Researcher: The target is SdhE, an FAD assembly factor from a Rhodospirillaceae bacterium, and the binder is a nanobody. Which part of SdhE does it face?

Modeller: A largely helical surface, with a hydrophobic patch and acidic residues along its edge. Every structure and binding outcome here is a prediction from a modelled interface, not a measurement.

Researcher: Both chains are numbered sequentially, without an antibody numbering scheme.

The target: MSIDQAMDKRRRRLLFRCWHRGTKEVDILLGGFADAHVETMDDSELDKLEQLLEQNDIDLYNWITAKFPWPANIENEITAALSAFCAKGKHR

The starting nanobody, our first baseline: EVQLVESGGGQVETGGSLRLSCQASGSVSRILVWAWFRQRPGKEREFVATIAVRGSLRTYGSSVKGRFTISRDNAKSTVYLQMNSLKPEDTAVYYCYAHLHGSVSWGQGTQVTVSS

Predicted structure:
């Protein structure tokens, strides 16, 4: 695993994609997460984020905000970190 | 399902340090991410830090970045929060959080009190 201290084109593109989904609430959630994480993700983590961005904004919003559980075939360390980063700290 | 038990809370002077621990039992192999949250008096519970069980993911809330360090020991099923340069504003109940496939678990909390 290699950590690149300078942000490369792949990471810059992912950051752009996270901020520019077109739904303001989703942009803020994904963009904020990407700002905090993308620079230090390894290639496998970046792959998982790229795959997640193929999901539609309504589903992403509902999963990230815990209105519905993440589907088992989608859920991984990236989605779990995203949920934690965006969580409001409520007991459920 | 997992059960989470926090420890290491207590009282410390401004500028001091504390290290919190949280140990998981049960279905610990299902944990994807650890996190710490806190609830300050009269406030909503807020995010403090997160760490992935695998890989390189770590994130801190803006109010603690540079002062707190999250770490893990997978062999002990334990997450830690090293809190340095503590301020009275850090006084809160600190909660351990684990995100598993299909569910989340919360600890019962440990009190941290920072005196002036």
């Amino acid at each position: 695993m290699s950590i690149d201290q300078a942000m490369d084109k792949r990471r810059r593109r992912l950051l752009f994609r996270c901020w520019h989904r077109g739904t303001k609430e989703v942009d803020i959630l994904l963009g904020g997460f990407a700002d905090a994480h993308v620079e230090t993700m390894d290639d496998s983590e970046l792959d998982k984020l790229e795959q997640l961005l193929e999901q539609n904004d309504i589903d992403l919003y509902n999963w990230i905000t815990a209105k519905f559980p993440w589907p088992a075939n989608i859920e991984n360390e990236i989605t779990a970190a995203l949920s934690a980063f965006c969580a409001k700290g409520k007991h459920r | 399902e997992v059960q989470l038990v926090e420890s290491g809370g207590g009282q410390v002077e401004t500028g001091g340090s504390l290290r919190l621990s949280c140990q998981a039992s049960g279905s610990v192999s299902r944990i994807l991410v650890w996190a710490w949250f806190r609830q300050r008096p009269g406030k909503e519970r807020e995010f403090v830090a997160t760490i992935a069980v695998r890989g390189s993911l770590r994130t801190y809330g803006s109010s603690v970045k540079g002062r707190f360090t999250i770490s893990r020991d997978n062999a002990k099923s334990t997450v830690y929060l090293q809190m340095n340069s503590l301020k009275p504003e850090d006084t809160a109940v600190y909660y351990c959080y684990a995100h598993l496939h299909g569910s989340v678990s919360w600890g019962q909390g440990t009190q941290v009190t920072v005196s002036s």

Trial 1 combines G55Q and R58Q in CDR2 with Y97F and G102R in CDR3. What happens?

Modeller: Gly55 grazes target Asp42 and Glu45, and Arg58 grazes Ala36 and His37. Tyr97 rests on target Ala84, while Gly102's backbone hydrogen-bonds to Glu75. Predicted affinity falls. The variant has no reliable pose, and no single replacement can be blamed.

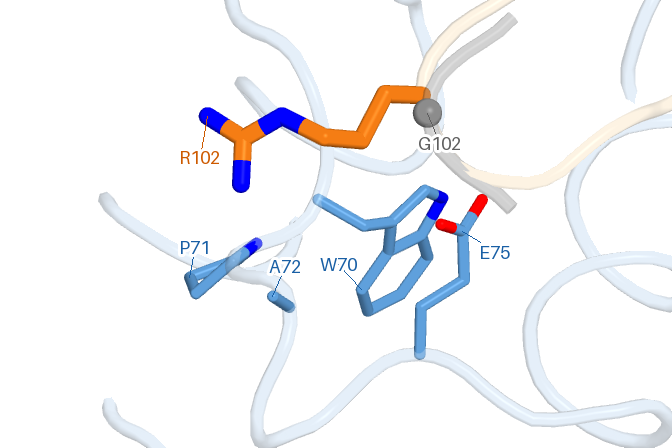
G102R near target Trp70, Pro71, Ala72 and Glu75, with the old side chain gray, the new one orange and target residues blue. Throughout, dashed lines are the polar contacts of just the one model drawn; the description keeps to bonds found in a majority of the models.

Researcher: What about L57H in trial 2?

Modeller: Leu57, in CDR2, lies against target His37, Ile78 and Ala81. The variant is less likely to bind, by the model, and its placement is uncertain. A polar imidazole probably suits this mostly hydrophobic spot less well than leucine.

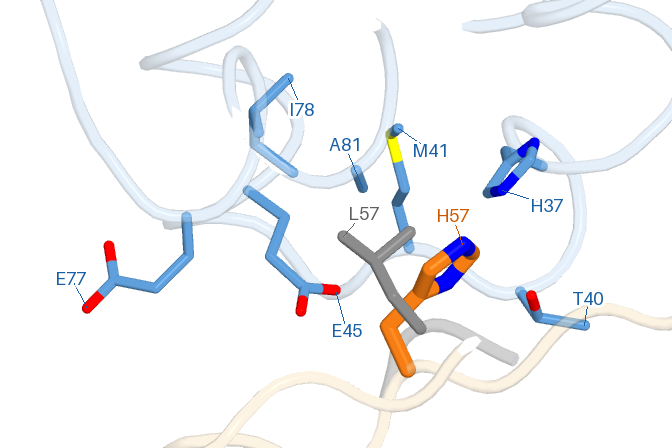
L57H among target His37, Met41, Ile78 and Ala81.

Researcher: Trial 3 takes Y97F alone.

Modeller: That removes just the hydroxyl from the ring resting on target Ala84. Predicted affinity falls sharply, and no dependable pose emerges. The hydroxyl seems to matter, though it has no hydrogen bond to the target that would explain why.

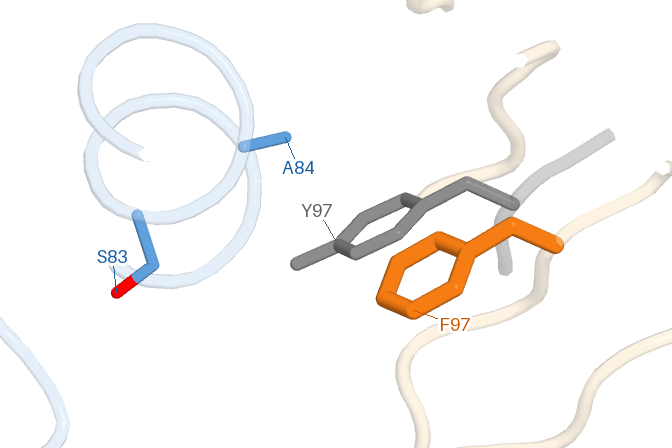
Y97F beside target Ser83 and Ala84.

Researcher: And L57E, in trial 4?

Modeller: Again this replaces the leucine against target His37, Ile78 and Ala81. The model makes binding less likely and cannot settle on a pose. Burying a carboxylate is costly, and nearby target Glu45 and Glu77 may repel it.

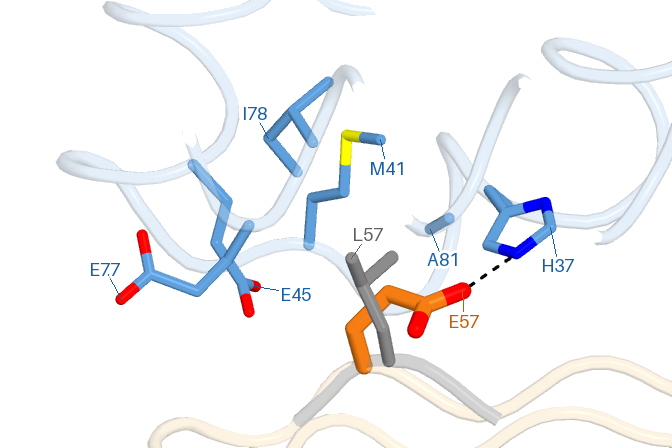
L57E with target His37, Glu45, Glu77 and Ile78.

Researcher: Trial 5 brings A35M, R54Y, G55Y and L100H.

Modeller: Arg54 forms a salt bridge with target Glu77. The others make only glancing contact: Ala35 with target Ala84, Gly55 with Asp42 and Glu45, and Leu100 with Glu75. This variant is much less likely to bind, by the model, and lacks a trustworthy pose. Lost charge pairing or added bulk could each contribute.

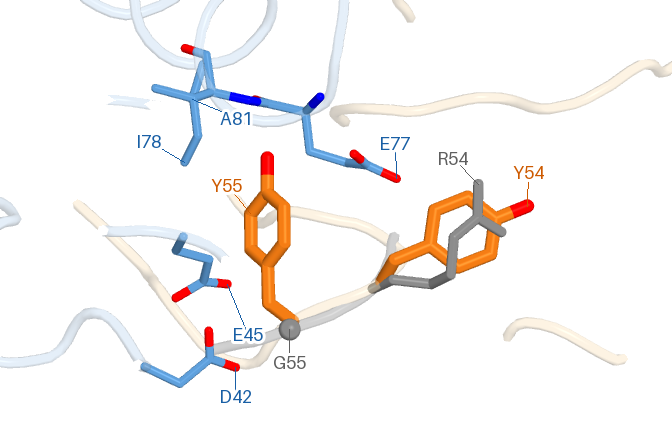
G55Y and R54Y, laid onto the baseline's pose, near target Asp42, Glu45 and Glu77.

Researcher: How does T50S fare in trial 6?

Modeller: Thr50, in CDR2, only brushes target His37 and Ala84. Predicted affinity rises, and this becomes the baseline. Ser50 makes no steady target contact, and binder Ser56 loses its hydrogen bond to the backbone of target Thr40, so the contacts don't explain the gain.

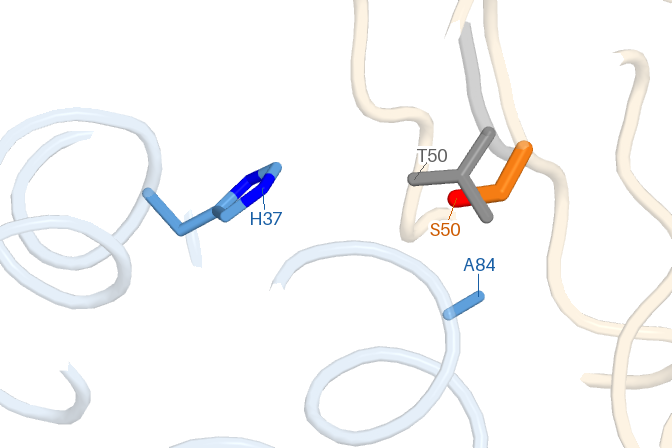
T50S near target His37 and Ala84.

Researcher: Trial 7 puts T59Y on that baseline.

Modeller: Thr59, in CDR2, hydrogen-bonds to target His37 and sits against both it and Phe85. Binding becomes less likely, by the model. Tyr59 contacts target Ala36, His37 and Phe85 without that bond, and binder His101 loses its bond to Glu75. The ring may be too bulky here.

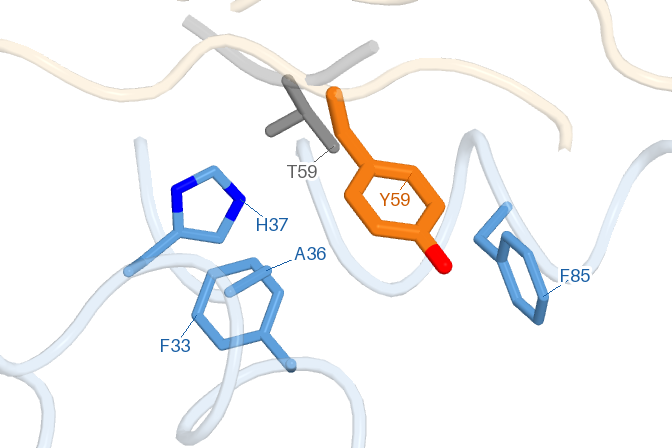
T59Y with target Phe33, Ala36, His37 and Phe85.

Researcher: What does T59I do in trial 8?

Modeller: It replaces the same threonine beside target His37 and Phe85 with a branched hydrocarbon. Predicted affinity falls. Ile59 touches target Phe33, His37 and Phe85, but makes no hydrogen bond. Filling this space with more hydrophobic bulk apparently doesn't pay.

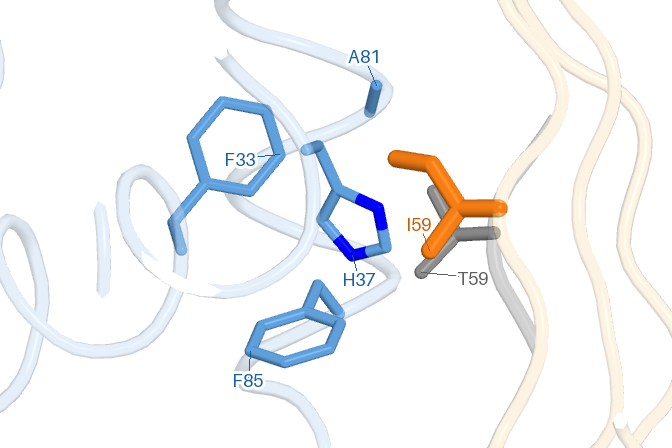
T59I among target Phe33, His37, Ala81 and Phe85.

Researcher: Trial 9 is L100N, in CDR3.

Modeller: Leu100 has only a faint contact with target Glu75. Predicted affinity is about unchanged, so the baseline stays. Asn100 is just as peripheral, which probably explains why its polarity matters so little.

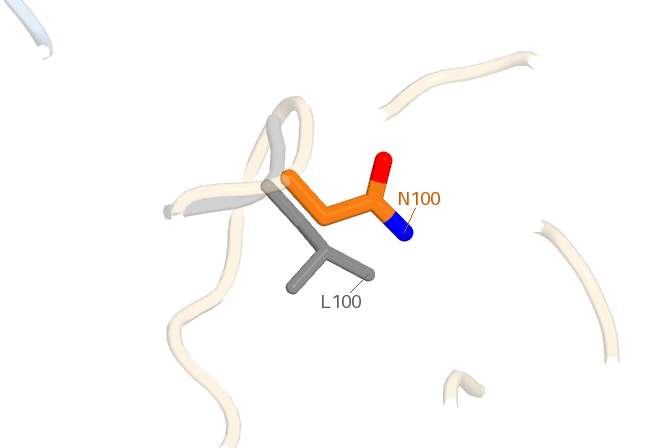
L100N, with no target residue close enough to be drawn.

Researcher: And Y97W in trial 10?

Modeller: The tyrosine on target Ala84 gives way to a larger aromatic. By the model, the variant is less likely to bind. Trp97 still rests on Ala84 and gains no new partner, suggesting that an aromatic ring alone cannot stand in for tyrosine.

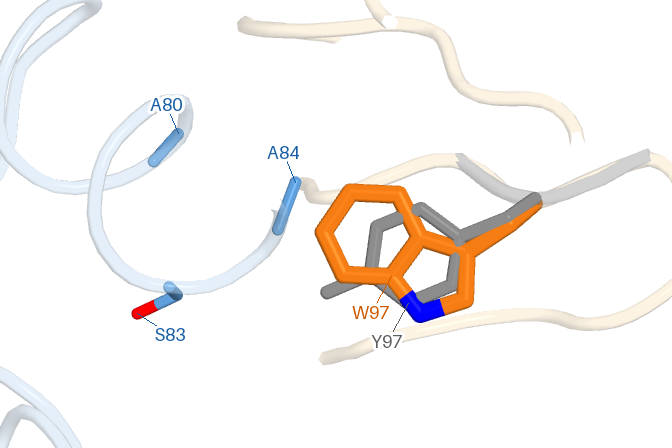
Y97W beside target Ala80, Ser83 and Ala84.

Researcher: Trial 11 introduces G55E.

Modeller: In this baseline, Gly55 just skims target Glu45. Predicted affinity falls. Glu55 gains a hydrogen bond to target Ser44 and a salt bridge with Lys48, but its negative charge sits close to Asp42, Glu45 and Glu77. Repulsion from that cluster likely outweighs the new bonds.

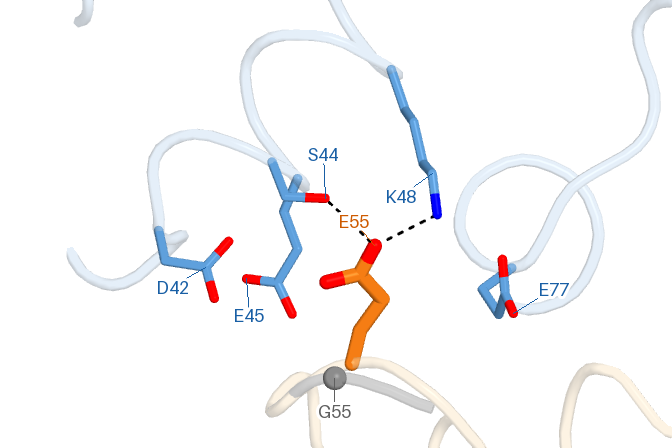
G55E among target Asp42, Ser44, Glu45, Lys48 and Glu77.

Researcher: What about Y97L in trial 12?

Modeller: Here an aliphatic side chain replaces the ring lying on target Ala84. There is a large fall in predicted affinity, with no convincing pose. Since phenylalanine and tryptophan also fare worse, the position seems to need tyrosine's particular combination of shape and hydroxyl.

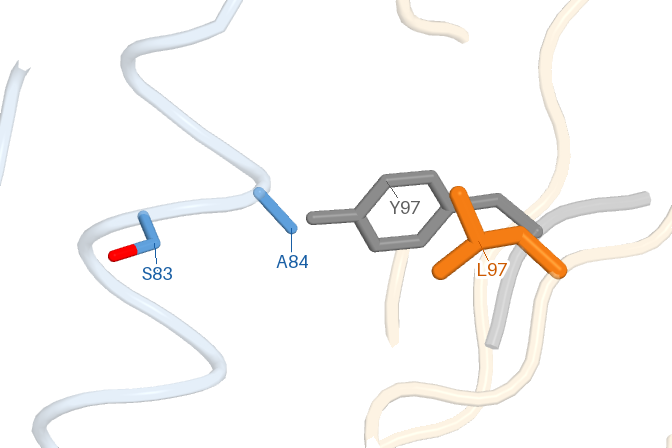
Y97L next to target Ser83 and Ala84.

Researcher: Trial 13 combines R54V, S56D, L57Y and G102Q.

Modeller: Arg54 pairs with target Glu77, and Ser56 hydrogen-bonds to Glu45. Leu57 contacts target His37 and Ala81, its backbone bonding to Glu45, while Gly102's backbone bonds to Glu75. The model finds binding far less likely and gives no reliable pose. Removing a positive charge and adding a negative one beside acidic residues is a plausible cause, though no replacement is isolated.

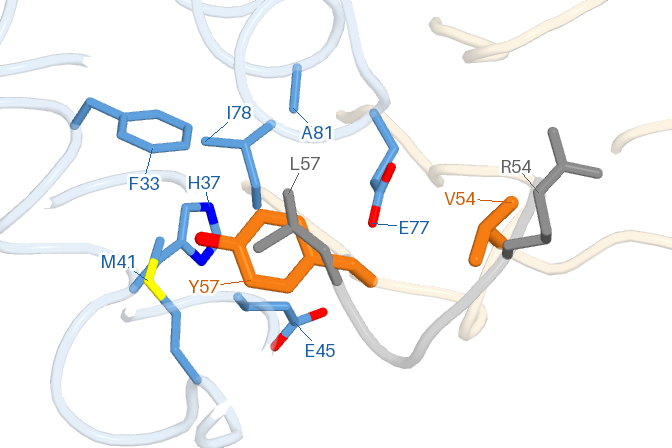
L57Y and R54V near target His37, Glu45, Glu77 and Ile78.

Researcher: Trial 14 has L32H, R54K, L57Y and Y97V.

Modeller: Leu32, in CDR1, lies against target Glu75, Asn76, Glu77 and Ala80. Arg54 has its salt bridge to target Glu77, Leu57 meets His37, Ala81 and Glu45, and Tyr97 covers Ala84. Predicted affinity falls steeply, leaving the pose unresolved. Given the earlier trials, losing Tyr97 is a suspect, but the other replacements may contribute.

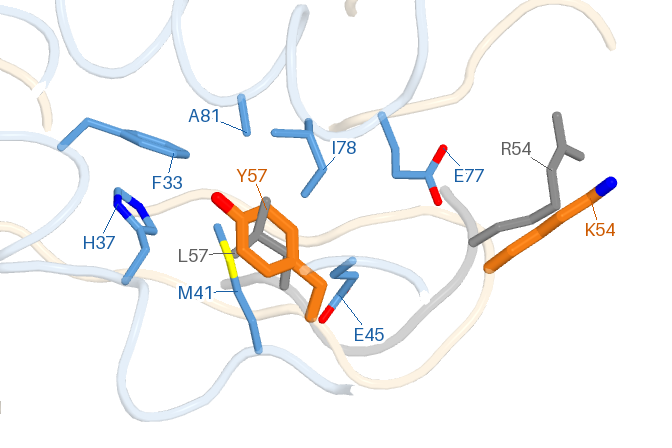
L57Y and R54K near target His37, Glu45, Glu77 and Ala81.

Researcher: How does T59G do in trial 15?

Modeller: It removes the side chain that bonds to target His37 and touches Phe85. The variant is much more likely to bind, by the model, and becomes the baseline. Gly59 only grazes target Ala36 and His37, but its neighbours engage: Ser50 now hydrogen-bonds to target His37, Leu57 reaches Met41, and Arg58's backbone bonds to Thr40.

Elsewhere, binder Leu32 and His101 lose their contact and hydrogen bond, respectively, with target Glu75, and Arg54 loses its salt bridge to Glu77. Glycine probably lets CDR2 settle more snugly, which would also explain the poorer results with tyrosine and isoleucine.

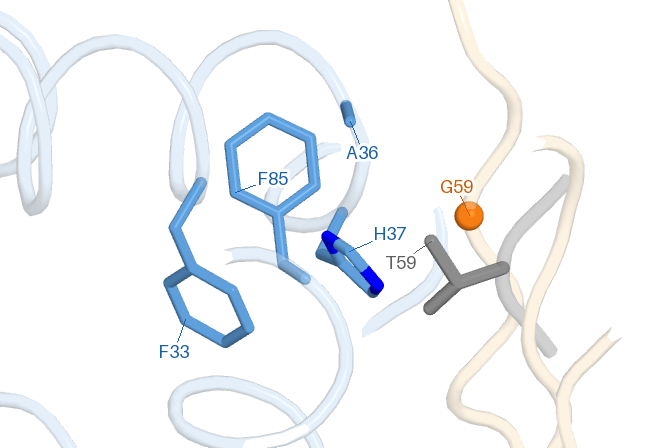
T59G with target Phe33, Ala36, His37 and Phe85.

Researcher: Trial 16 adds A52G, L57M, H99S and H101R.

Modeller: Ala52 touches target Glu77. Leu57 contacts His37, Met41 and Ala81, with a backbone bond to Glu45. His99 rests on target Ala80, and His101 brushes Glu75. Predicted affinity rises, and all four replacements are carried forward.

Gly52 has no steady contact, and Ser99 only skims target Ala80. Met57 spreads across target His37, Met41, Glu45, Glu77, Ile78 and Ala81, and forms a backbone-to-backbone bond with Thr40. Arg101 hydrogen-bonds to the backbones of target Ala72 and Glu75. Binder Arg54 now makes salt bridges with Asp42, Glu45 and Glu77, although Ser56 loses its backbone bond to Glu45. Flexible hydrophobic packing and better charge pairing may both help, but the credit cannot be divided.

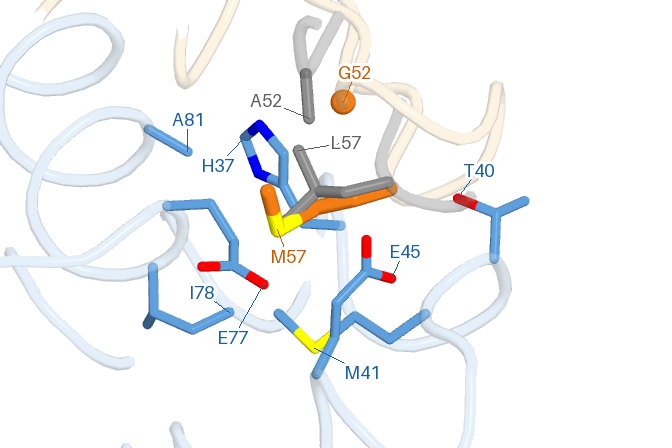
L57M and A52G among target His37, Thr40, Met41, Glu45, Glu77 and Ile78.

Researcher: Which design is best overall?

Modeller: That one, carrying T50S, A52G, L57M, T59G, H99S and H101R. Its interface is confidently modelled, and it is far more likely to bind than the starting nanobody, by the model.

Its sequence: EVQLVESGGGQVETGGSLRLSCQASGSVSRILVWAWFRQRPGKEREFVASIGVRGSMRGYGSSVKGRFTISRDNAKSTVYLQMNSLKPEDTAVYYCYASLRGSVSWGQGTQVTVSS

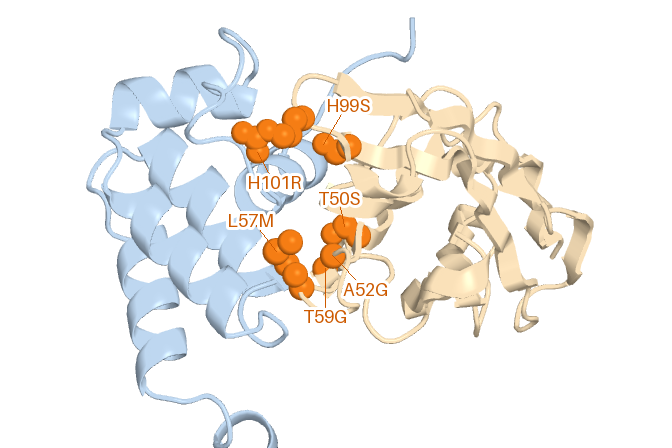
The final complex, with the target pale blue, the binder pale orange and side chains that differ from the start as orange spheres.

Researcher: So what does this target want from a binder?

Modeller: The predictions favor hydrophobic cover for the target helix bearing Ala80, Ala81, Ala84 and Phe85, supplied by binder Leu32, Val33, Phe37, Phe47 and especially Tyr97. Binder position 57 suits a nonpolar chain, leucine or methionine, near target His37 and Ile78. Small residues suit its surroundings, with serine at 50 and glycine at 59.

At the acidic edge, the best design places Arg54 by target Asp42, Glu45 and Glu77, Ser56 by Glu45, and Arg101 and Gly102 by Glu75, though none of these is tested alone. The predictions argue against replacing Tyr97, adding bulk at 59, putting histidine at 57, or placing negative charge at 55 or 57.